# Shaping a minibinder for a Limosilactobacillus C2H2-type domain protein

The target is a C2H2-type domain-containing protein from Limosilactobacillus, possibly a single domain of it. Its site combines helices and loops, with exposed aromatic side chains among acidic ones.

Target sequence: MTLDYKDHHCKICGKYDELAWTNGGYCNKCFKLHNLEKIRESIEEGEPDTFSGDYVVCPYCGAAIDEADLIDYPELYEDGEHEITCEDCGKEFKVETMVSYDWETHKMEEE

Starting binder, 68 residues: SYANLILEPIKELREIAPEEAKERIDRFRERFMRRIIEARSRREEYRVWMENRIEAIKLRREVIKLLQ

Computed backbone of the complex, before any changes:
């Protein structure tokens, strides 16, 4: 992947996003959608690869639970293994949650 | 790979960076690579990428400031 050091515009939607530089040329929104498409492709190919920081994806049918819907699954926010039932296909599948934290600090003189 | 999401832009940044910034870029790259080598799984590699994105962006901002 090659990015111009001045170019922070998403290669899909064209919007300015500084994160595109470290997201392979995608703004955050388009990066999430691109990754979901790759997950679903892996499921269709019969070798599910559902690792995601943004979605819980049924490994059988590709139905995705996004951040807005994850409020209904508070147990999935705890580190470890869980089981849930896919609301689209009805199959039970295992969810492995990996919890991490991000911190950023600033000196008090920042503007 | 998640490592390349940082390594490729950092390589390009180094190519345009003034000489006084190259040592800082090299130190960042060395620390990042050490963390990547220690990663035992894609989950660990993803975490290293996530943890280092902001520092990489700050480094880029400093290089651009020096080029002005």
């Amino acid at each position: 992947m090659t990015l111009d050091y001045k170019d922070h515009h998403c290669k899909i939607c064209g919007k300015y996003d500084e994160l595109a530089w470290t997201n392979g040329g995608y703004c955050n929104k388009c990066f999430k959608l691109h990754n979901l498409e790759k997950i679903r492709e892996s499921i269709e190919e019969g070798e599910p690869d559902t690792f995601s920081g943004d979605y819980v994806v049924c490994p059988y049918c590709g139905a995705a639970i996004d951040e807005a819907d994850l409020i209904d699954y508070p147990e999935l926010y705890e580190d470890g293994e869980h089981e849930i039932t896919c609301e689209d296909c009805g199959k039970e599948f295992k969810v492995e949650t990996m919890v991490s934290y991000d911190w950023e600090t600033h000196k008090m003189e920042e503007e | 790979s998640y490592a390349n999401l940082i390594l490729e832009p950092i390589k390009e940044l180094r190519e345009i960076a003034p000489e006084e910034a190259k040592e800082r870029i090299d130190r960042f790259r060395e620390r990042f690579m050490r963390r990547i080598i220690e990663a035992r799984s894609r989950r660990e590699e993803y975490r290293v990428w996530m943890e280092n994105r902001i520092e990489a962006i700050k480094l880029r901002r400093e290089v651009i400031k020096l080029l002005q």

The binder's first helix lies against target Trp21, Thr22 and Phe31, while its third stretches from target Phe51 to Glu18. Every structure and outcome here is computed by a model, not measured. Each variant mutates the best binder so far, the current lead, which at first is the starting design.

## E12S, Y46I and R47Y

On the binder, Tyr46 packs against target Phe51, Arg47 grazes target Ser100, and Glu12 has no steady partner. What happens when all three change?

The variant is predicted to bind more weakly, with no reliable pose. Isoleucine may cover Phe51 less well than a flat ring.

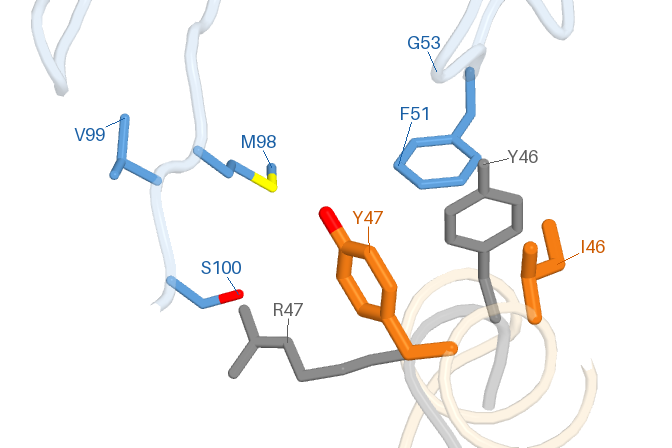
R47Y and Y46I near target Phe51 and Ser100, with old side chains gray, new ones orange and target residues blue. Each close-up shows one of several predicted models, with close polar atoms joined by dashes; only those that persist from model to model count as bonds in the text.

## R43K and R60M

Binder Arg43 rests on target Phe51 and Met98, while Arg60 hydrogen-bonds to target His8 and leans on Trp21. Can lysine and methionine stand in?

Weaker binding is predicted, and the pose becomes uncertain. Methionine cannot reproduce arginine's hydrogen bonding, which may contribute.

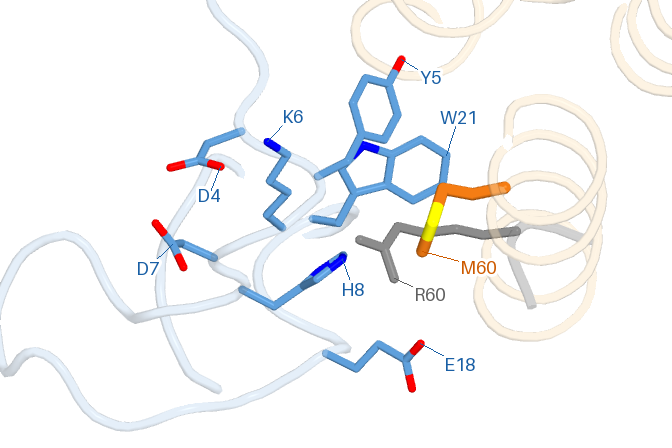
R60M beside target His8 and Trp21.

## R42K and K58R

Binder Arg42 forms a salt bridge with target Asp49 and touches Phe51, whereas Lys58 has no steady contact. Does it matter which positive residue sits where?

Predicted binding is essentially unchanged, so the lead stays. Lys42 keeps both contacts, suggesting either long cation can serve. Arg58 finds no partner, and binder Glu51 approaches the like-charged target Asp102.

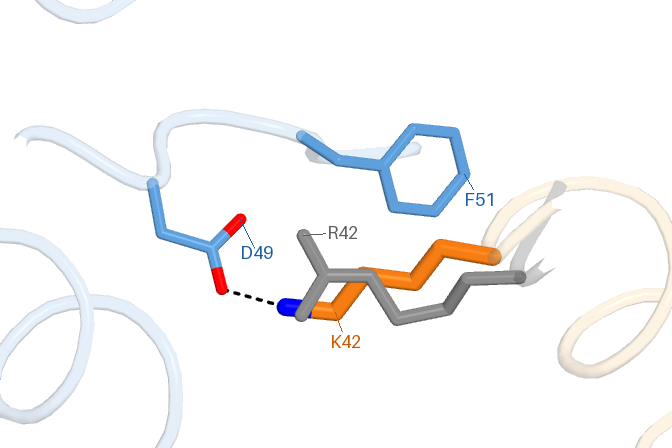
R42K beside target Asp49 and Phe51.

## I16Y, R43F and I57K

Binder Ile16 lacks a steady contact, Arg43 lies on target Phe51 and Met98, and Ile57 on target Glu18 and Leu19. How do two rings and a charge fare?

This variant is predicted to bind far more weakly and cannot be placed confidently. Lysine might suit Glu18, but probably packs poorly against Leu19.

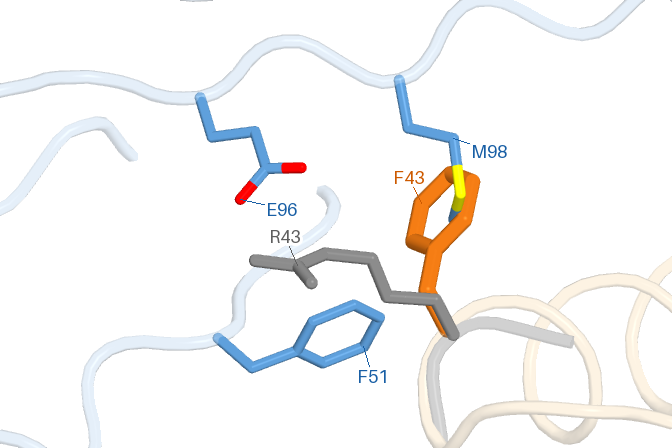
R43F overlaid on the lead's pose, near target Phe51 and Met98.

## W49Q and E51K

Binder Trp49 touches target Phe31 and hydrogen-bonds to the backbone of Thr22, while Glu51 has no steady partner. What follows from replacing the ring and reversing the charge?

Predicted binding weakens sharply, leaving no dependable pose. Glutamine can still hydrogen-bond, so lost aromatic surface is a plausible cause.

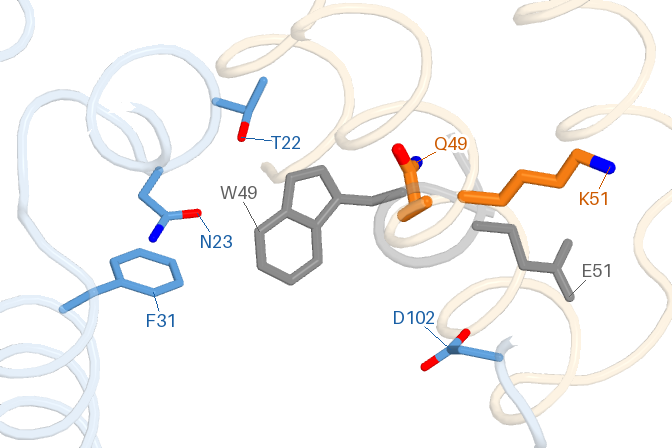
W49Q and E51K overlaid on the lead's pose, near target Thr22, Phe31 and Asp102.

## E12L and Y46Q

Binder Glu12 has no regular contact, and Tyr46 covers target Phe51. What if the first turns hydrophobic and the second becomes an amide?

The model expects much weaker binding and settles on no pose. Losing the ring at 46 may hurt again, though position 12 changes both times too.

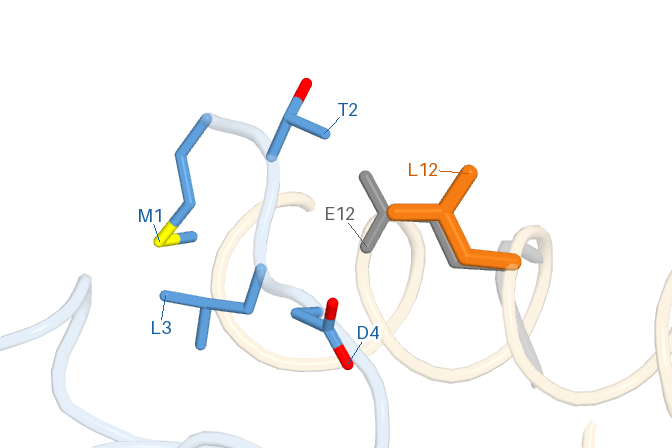
E12L overlaid on the lead's pose, near target Met1 through Asp4.

## I10F, R53N and I54H

Binder Ile10 brushes target Trp21, Arg53 lies on target Thr22 and hydrogen-bonds to Asn23, and Ile54 has no steady contact. What do two rings and a short amide do?

They are predicted to bind far more weakly, with an uncertain pose. Asparagine may lack the reach to serve both Thr22 and Asn23.

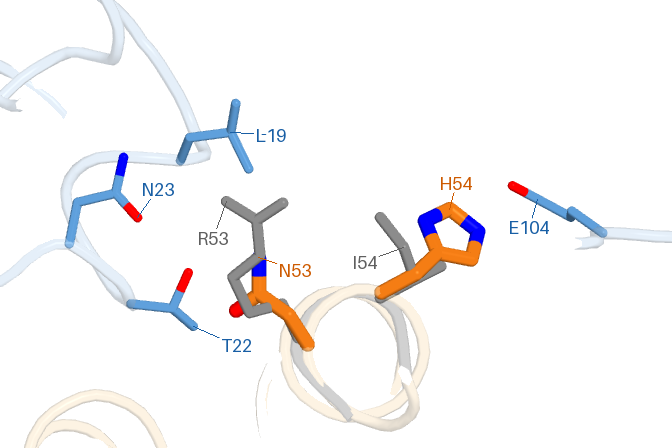
R53N and I54H overlaid on the lead's pose, near target Leu19, Thr22 and Asn23.

## E12K, M50H and R53Y

Neither binder Glu12 nor Met50 holds the target steadily, while Arg53 engages target Thr22 and Asn23. Can tyrosine take over in this company?

Binding is predicted to weaken, and no trustworthy pose emerges. Arginine's flexible stem and polar tip may be hard to imitate, although neither test isolates position 53.

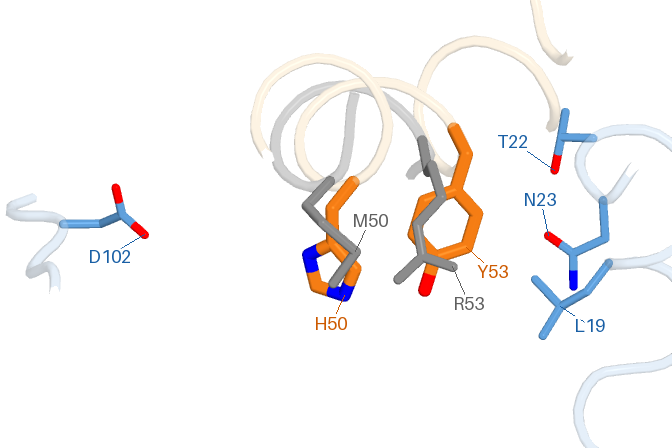
R53Y and M50H near target Thr22, Asn23 and Asp102.

## P9A and R43Q

Binder Pro9 sits within the first helix against target Trp21, and Arg43 touches target Phe51 and Met98. What do alanine and glutamine bring?

This variant is predicted to bind more tightly and becomes the current lead. Ala9 still meets Trp21, and Gln43 rests on Met98 and hydrogen-bonds to its backbone. Binder Tyr2 gains target Phe31 and a hydrogen bond to Asn35, and binder Leu5 reaches target Asn23, though binder Trp49 loses its hydrogen bond. Removing proline may regularize the helix, but either mutation could explain the gain.

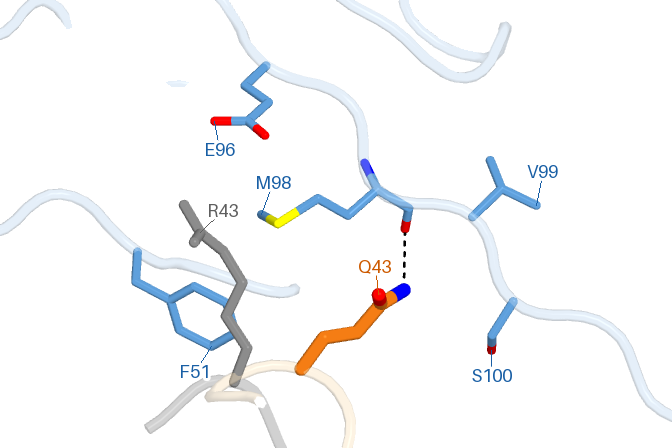
R43Q beside target Phe51 and Met98.

## R47F, I57V and Q68I

Binder Arg47 now hydrogen-bonds to target Ser100 and pairs with Asp102, Ile57 touches target Glu18 and Leu19, and Gln68 meets target Leu3. How do three nonpolar replacements compare?

The prediction is weaker binding. Phe47 merely rests on Ser100, Val57 loses Leu19, and Ile68 has no steady contact. Three polar contacts elsewhere also disappear, so the cost may be shared.

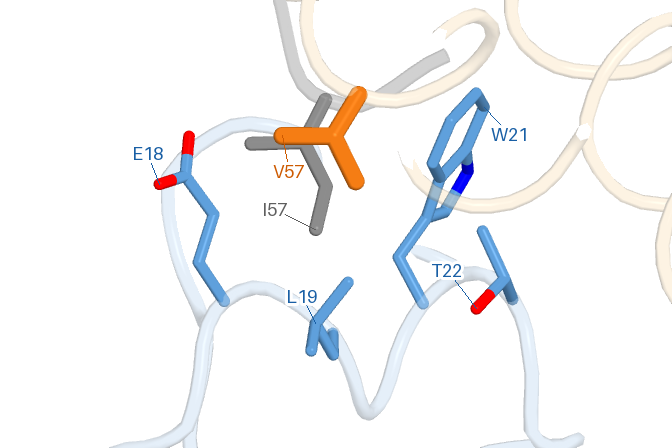
I57V beside target Glu18 and Leu19.

## Y2Q, W49S and A56L

Binder Tyr2 touches target Phe31 and hydrogen-bonds to Asn35, Trp49 also meets Phe31, and Ala56 sits against target Trp21. What if two shrink and one grows?

Much weaker binding is predicted, without a credible pose. Phe31 loses two aromatic partners, and leucine may crowd Trp21.

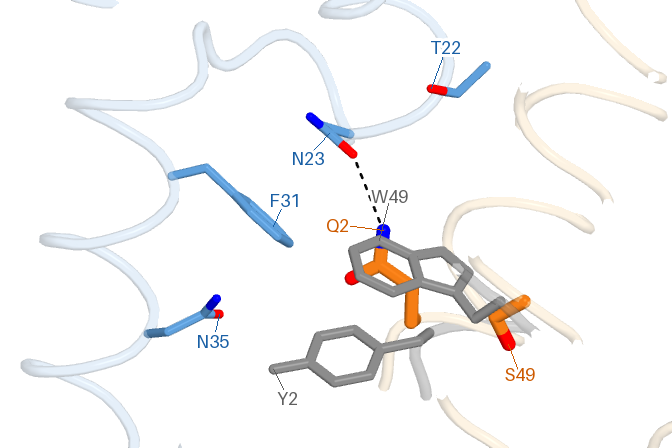
Y2Q and W49S near target Phe31 and Asn35.

## E12R, R60Q and L67Q

Binder Glu12 now pairs with target Lys6, and Leu67 has no steady partner. Binder Arg60 touches target Tyr5, His8 and Trp21, hydrogen-bonding to His8 and the Lys6 backbone. What does redistributing charge do?

The variant is predicted to bind more weakly. Arg12 pairs with target Asp7, and Gln67 grazes target Met1 and Thr2. Gln60 hydrogen-bonds to Trp21 but leaves the loop, a loss that probably outweighs the new contacts.

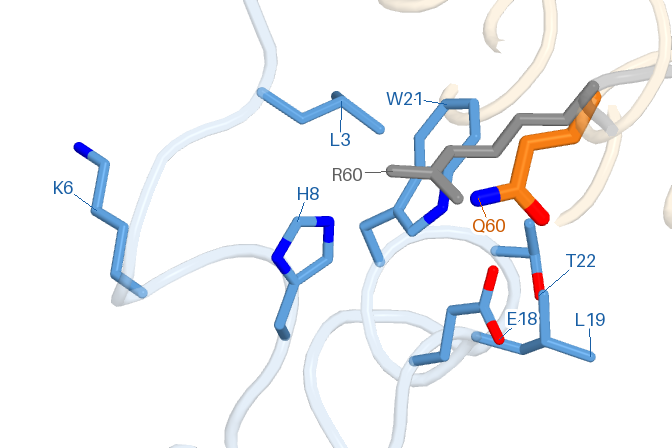
R60Q near target Lys6, His8 and Trp21.

## I6L, L13Y and W49F

Binder Ile6 only skims target Thr22, Leu13 rests on target Trp21, and Trp49 on target Phe31. What comes of reshaping all three?

The result is predicted to bind far more tightly and takes over as the current lead. Leu6 packs against Thr22, while Tyr13 and Phe49 keep their aromatic partners. Binder Arg60 trades its backbone hydrogen bond for a salt bridge with target Asp7, and binder Tyr2 and Glu12 lose their polar links. Closer fit is a likely reason, with no single mutation isolated.

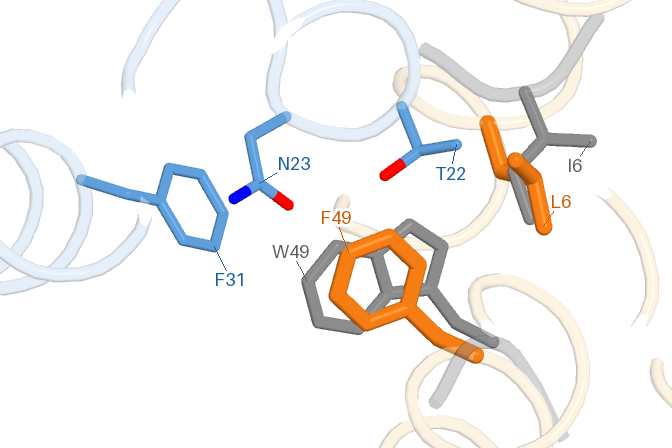
W49F and I6L near target Thr22 and Phe31.

## R42N, Q43R and R61K

Binder Arg42 pairs with target Asp49, Gln43 holds target Met98, and Arg61 pairs with target Glu18. Are these polar side chains interchangeable with their replacements?

Predicted binding falls steeply, and the pose is unresolved. Asn42 cannot form a salt bridge, and restoring Arg43 may forfeit the backbone hydrogen bond.

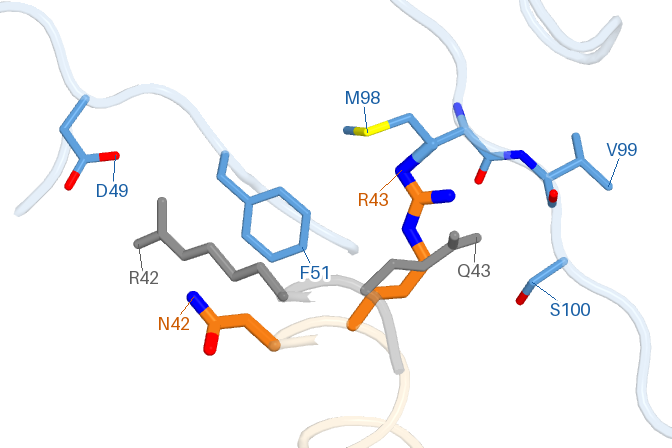
Q43R and R42N near target Asp49, Phe51 and Met98.

## Y2F and L67Y

Binder Tyr2 lies against target Phe31 and Asn35, and Leu67 has no steady contact. What happens when one loses a hydroxyl and the other becomes aromatic?

Tighter binding is predicted, making this the current lead. Phe2 keeps both contacts and Tyr67 gains none. The hydroxyl had already lost its hydrogen bond and may be dispensable, but the contacts do not explain the gain.

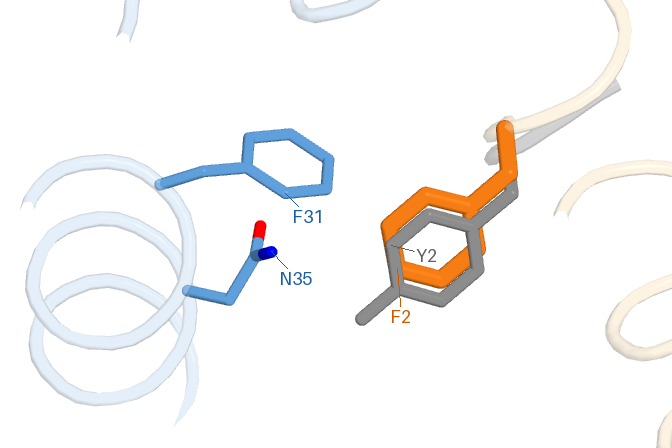
Y2F beside target Phe31 and Asn35.

## I16V, R42K and A56K

Binder Ile16 grazes target Asp7, Arg42 engages target Asp49 and Phe51, and Ala56 adjoins target Trp21. How do a valine and two lysines fit?

The model predicts far weaker binding and no firm pose. Since Lys42 was tolerated earlier, suspicion falls on Lys56 crowding Trp21, as leucine may have done.

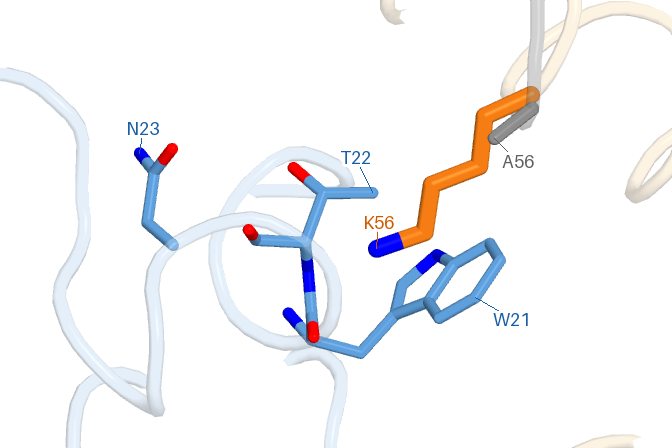
A56K overlaid on the lead's pose, near target Trp21.

## A9N and Y13R

Binder Ala9 and Tyr13 both pack against target Trp21. How does that ring respond to more polar neighbors?

This pair is predicted to bind much more weakly, with no convincing placement. Both probably offer a poorer hydrophobic surface, and asparagine also tends to destabilize helices.

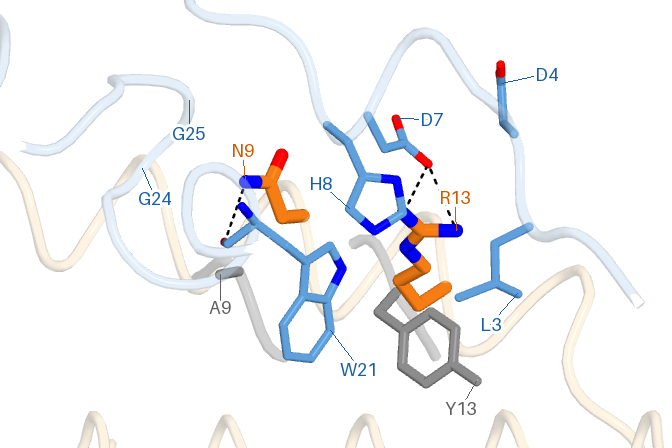
Y13R and A9N around target Trp21.

## I54H, R60I and Q68L

Binder Ile54 brushes target Leu19, Gln68 brushes target Tyr5, and Arg60 pairs with target Asp7 while lying on Trp21. What does shifting hydrophobic character toward the chain's end do?

A large drop in binding is predicted, and the pose is uncertain. Isoleucine cannot pair with Asp7, which fits the earlier setbacks involving Arg60.

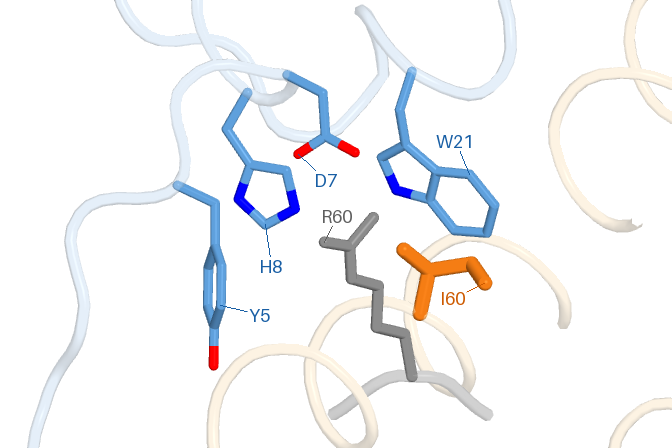
R60I overlaid on the lead's pose, near target Asp7 and Trp21.

## Y46H and Q68I

Binder Tyr46 covers target Phe51 and Gly53, while Gln68 just reaches target Tyr5. Will a smaller ring and a nonpolar terminus serve?

The variant is predicted to bind far more weakly. His46 has no steady contact, though Ile68 meets target Leu3. Binder Arg53 and Arg60 gain hydrogen bonds, but binder Leu5 loses target Asn23 and Gly24, and Tyr13 leaves Trp21. Tyr46 may therefore help seat the whole binder.

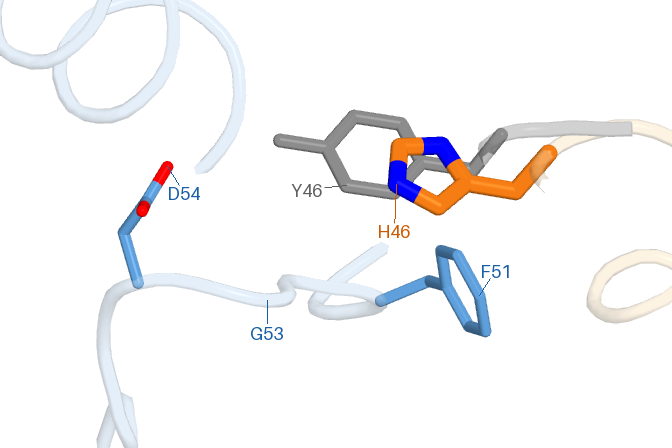
Y46H near target Phe51 and Gly53.

## What this target wants

The best design carries Y2F, I6L, P9A, L13Y, R43Q, W49F and L67Y. It has a confident modelled interface and is predicted to bind far more tightly than the start.

Final sequence: SFANLLLEAIKEYREIAPEEAKERIDRFRERFMRRIIEARSRQEEYRVFMENRIEAIKLRREVIKLYQ

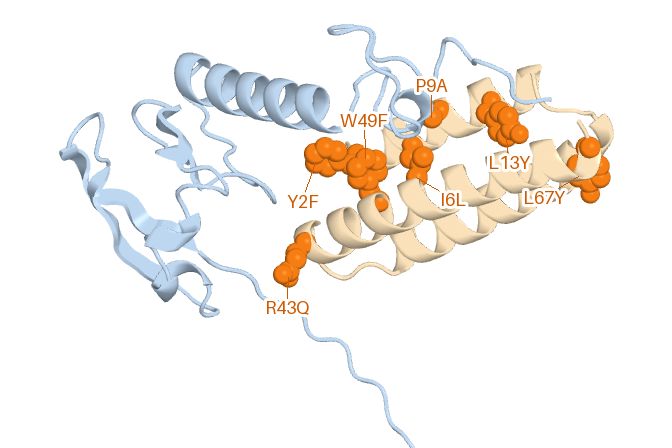
The final complex, with the target pale blue, the binder pale orange and the changed side chains as orange spheres.

The predictions favor close hydrophobic packing around three target rings. Trp21 takes binder Tyr13 and small alanines at 9 and 56, with Leu6 on neighboring target Thr22. Phe31 takes binder Phe2, Leu5 and Phe49, and Phe51 takes binder Tyr46.

They also favor positive residues at binder positions 42, 47, 60 and 61, facing target Asp49, Asp102, Asp7 and Glu18 respectively. Binder Gln43 suits the target's Met98 backbone, Arg53 suits target Thr22 and Asn23, and Ile57 suits target Leu19.

Because mutations always come in groups, these assignments remain inferences. The predictions discourage bulk at binder position 56, polar replacements at 9 and 49, smaller side chains at 46, and giving up the arginines at 53 and 60.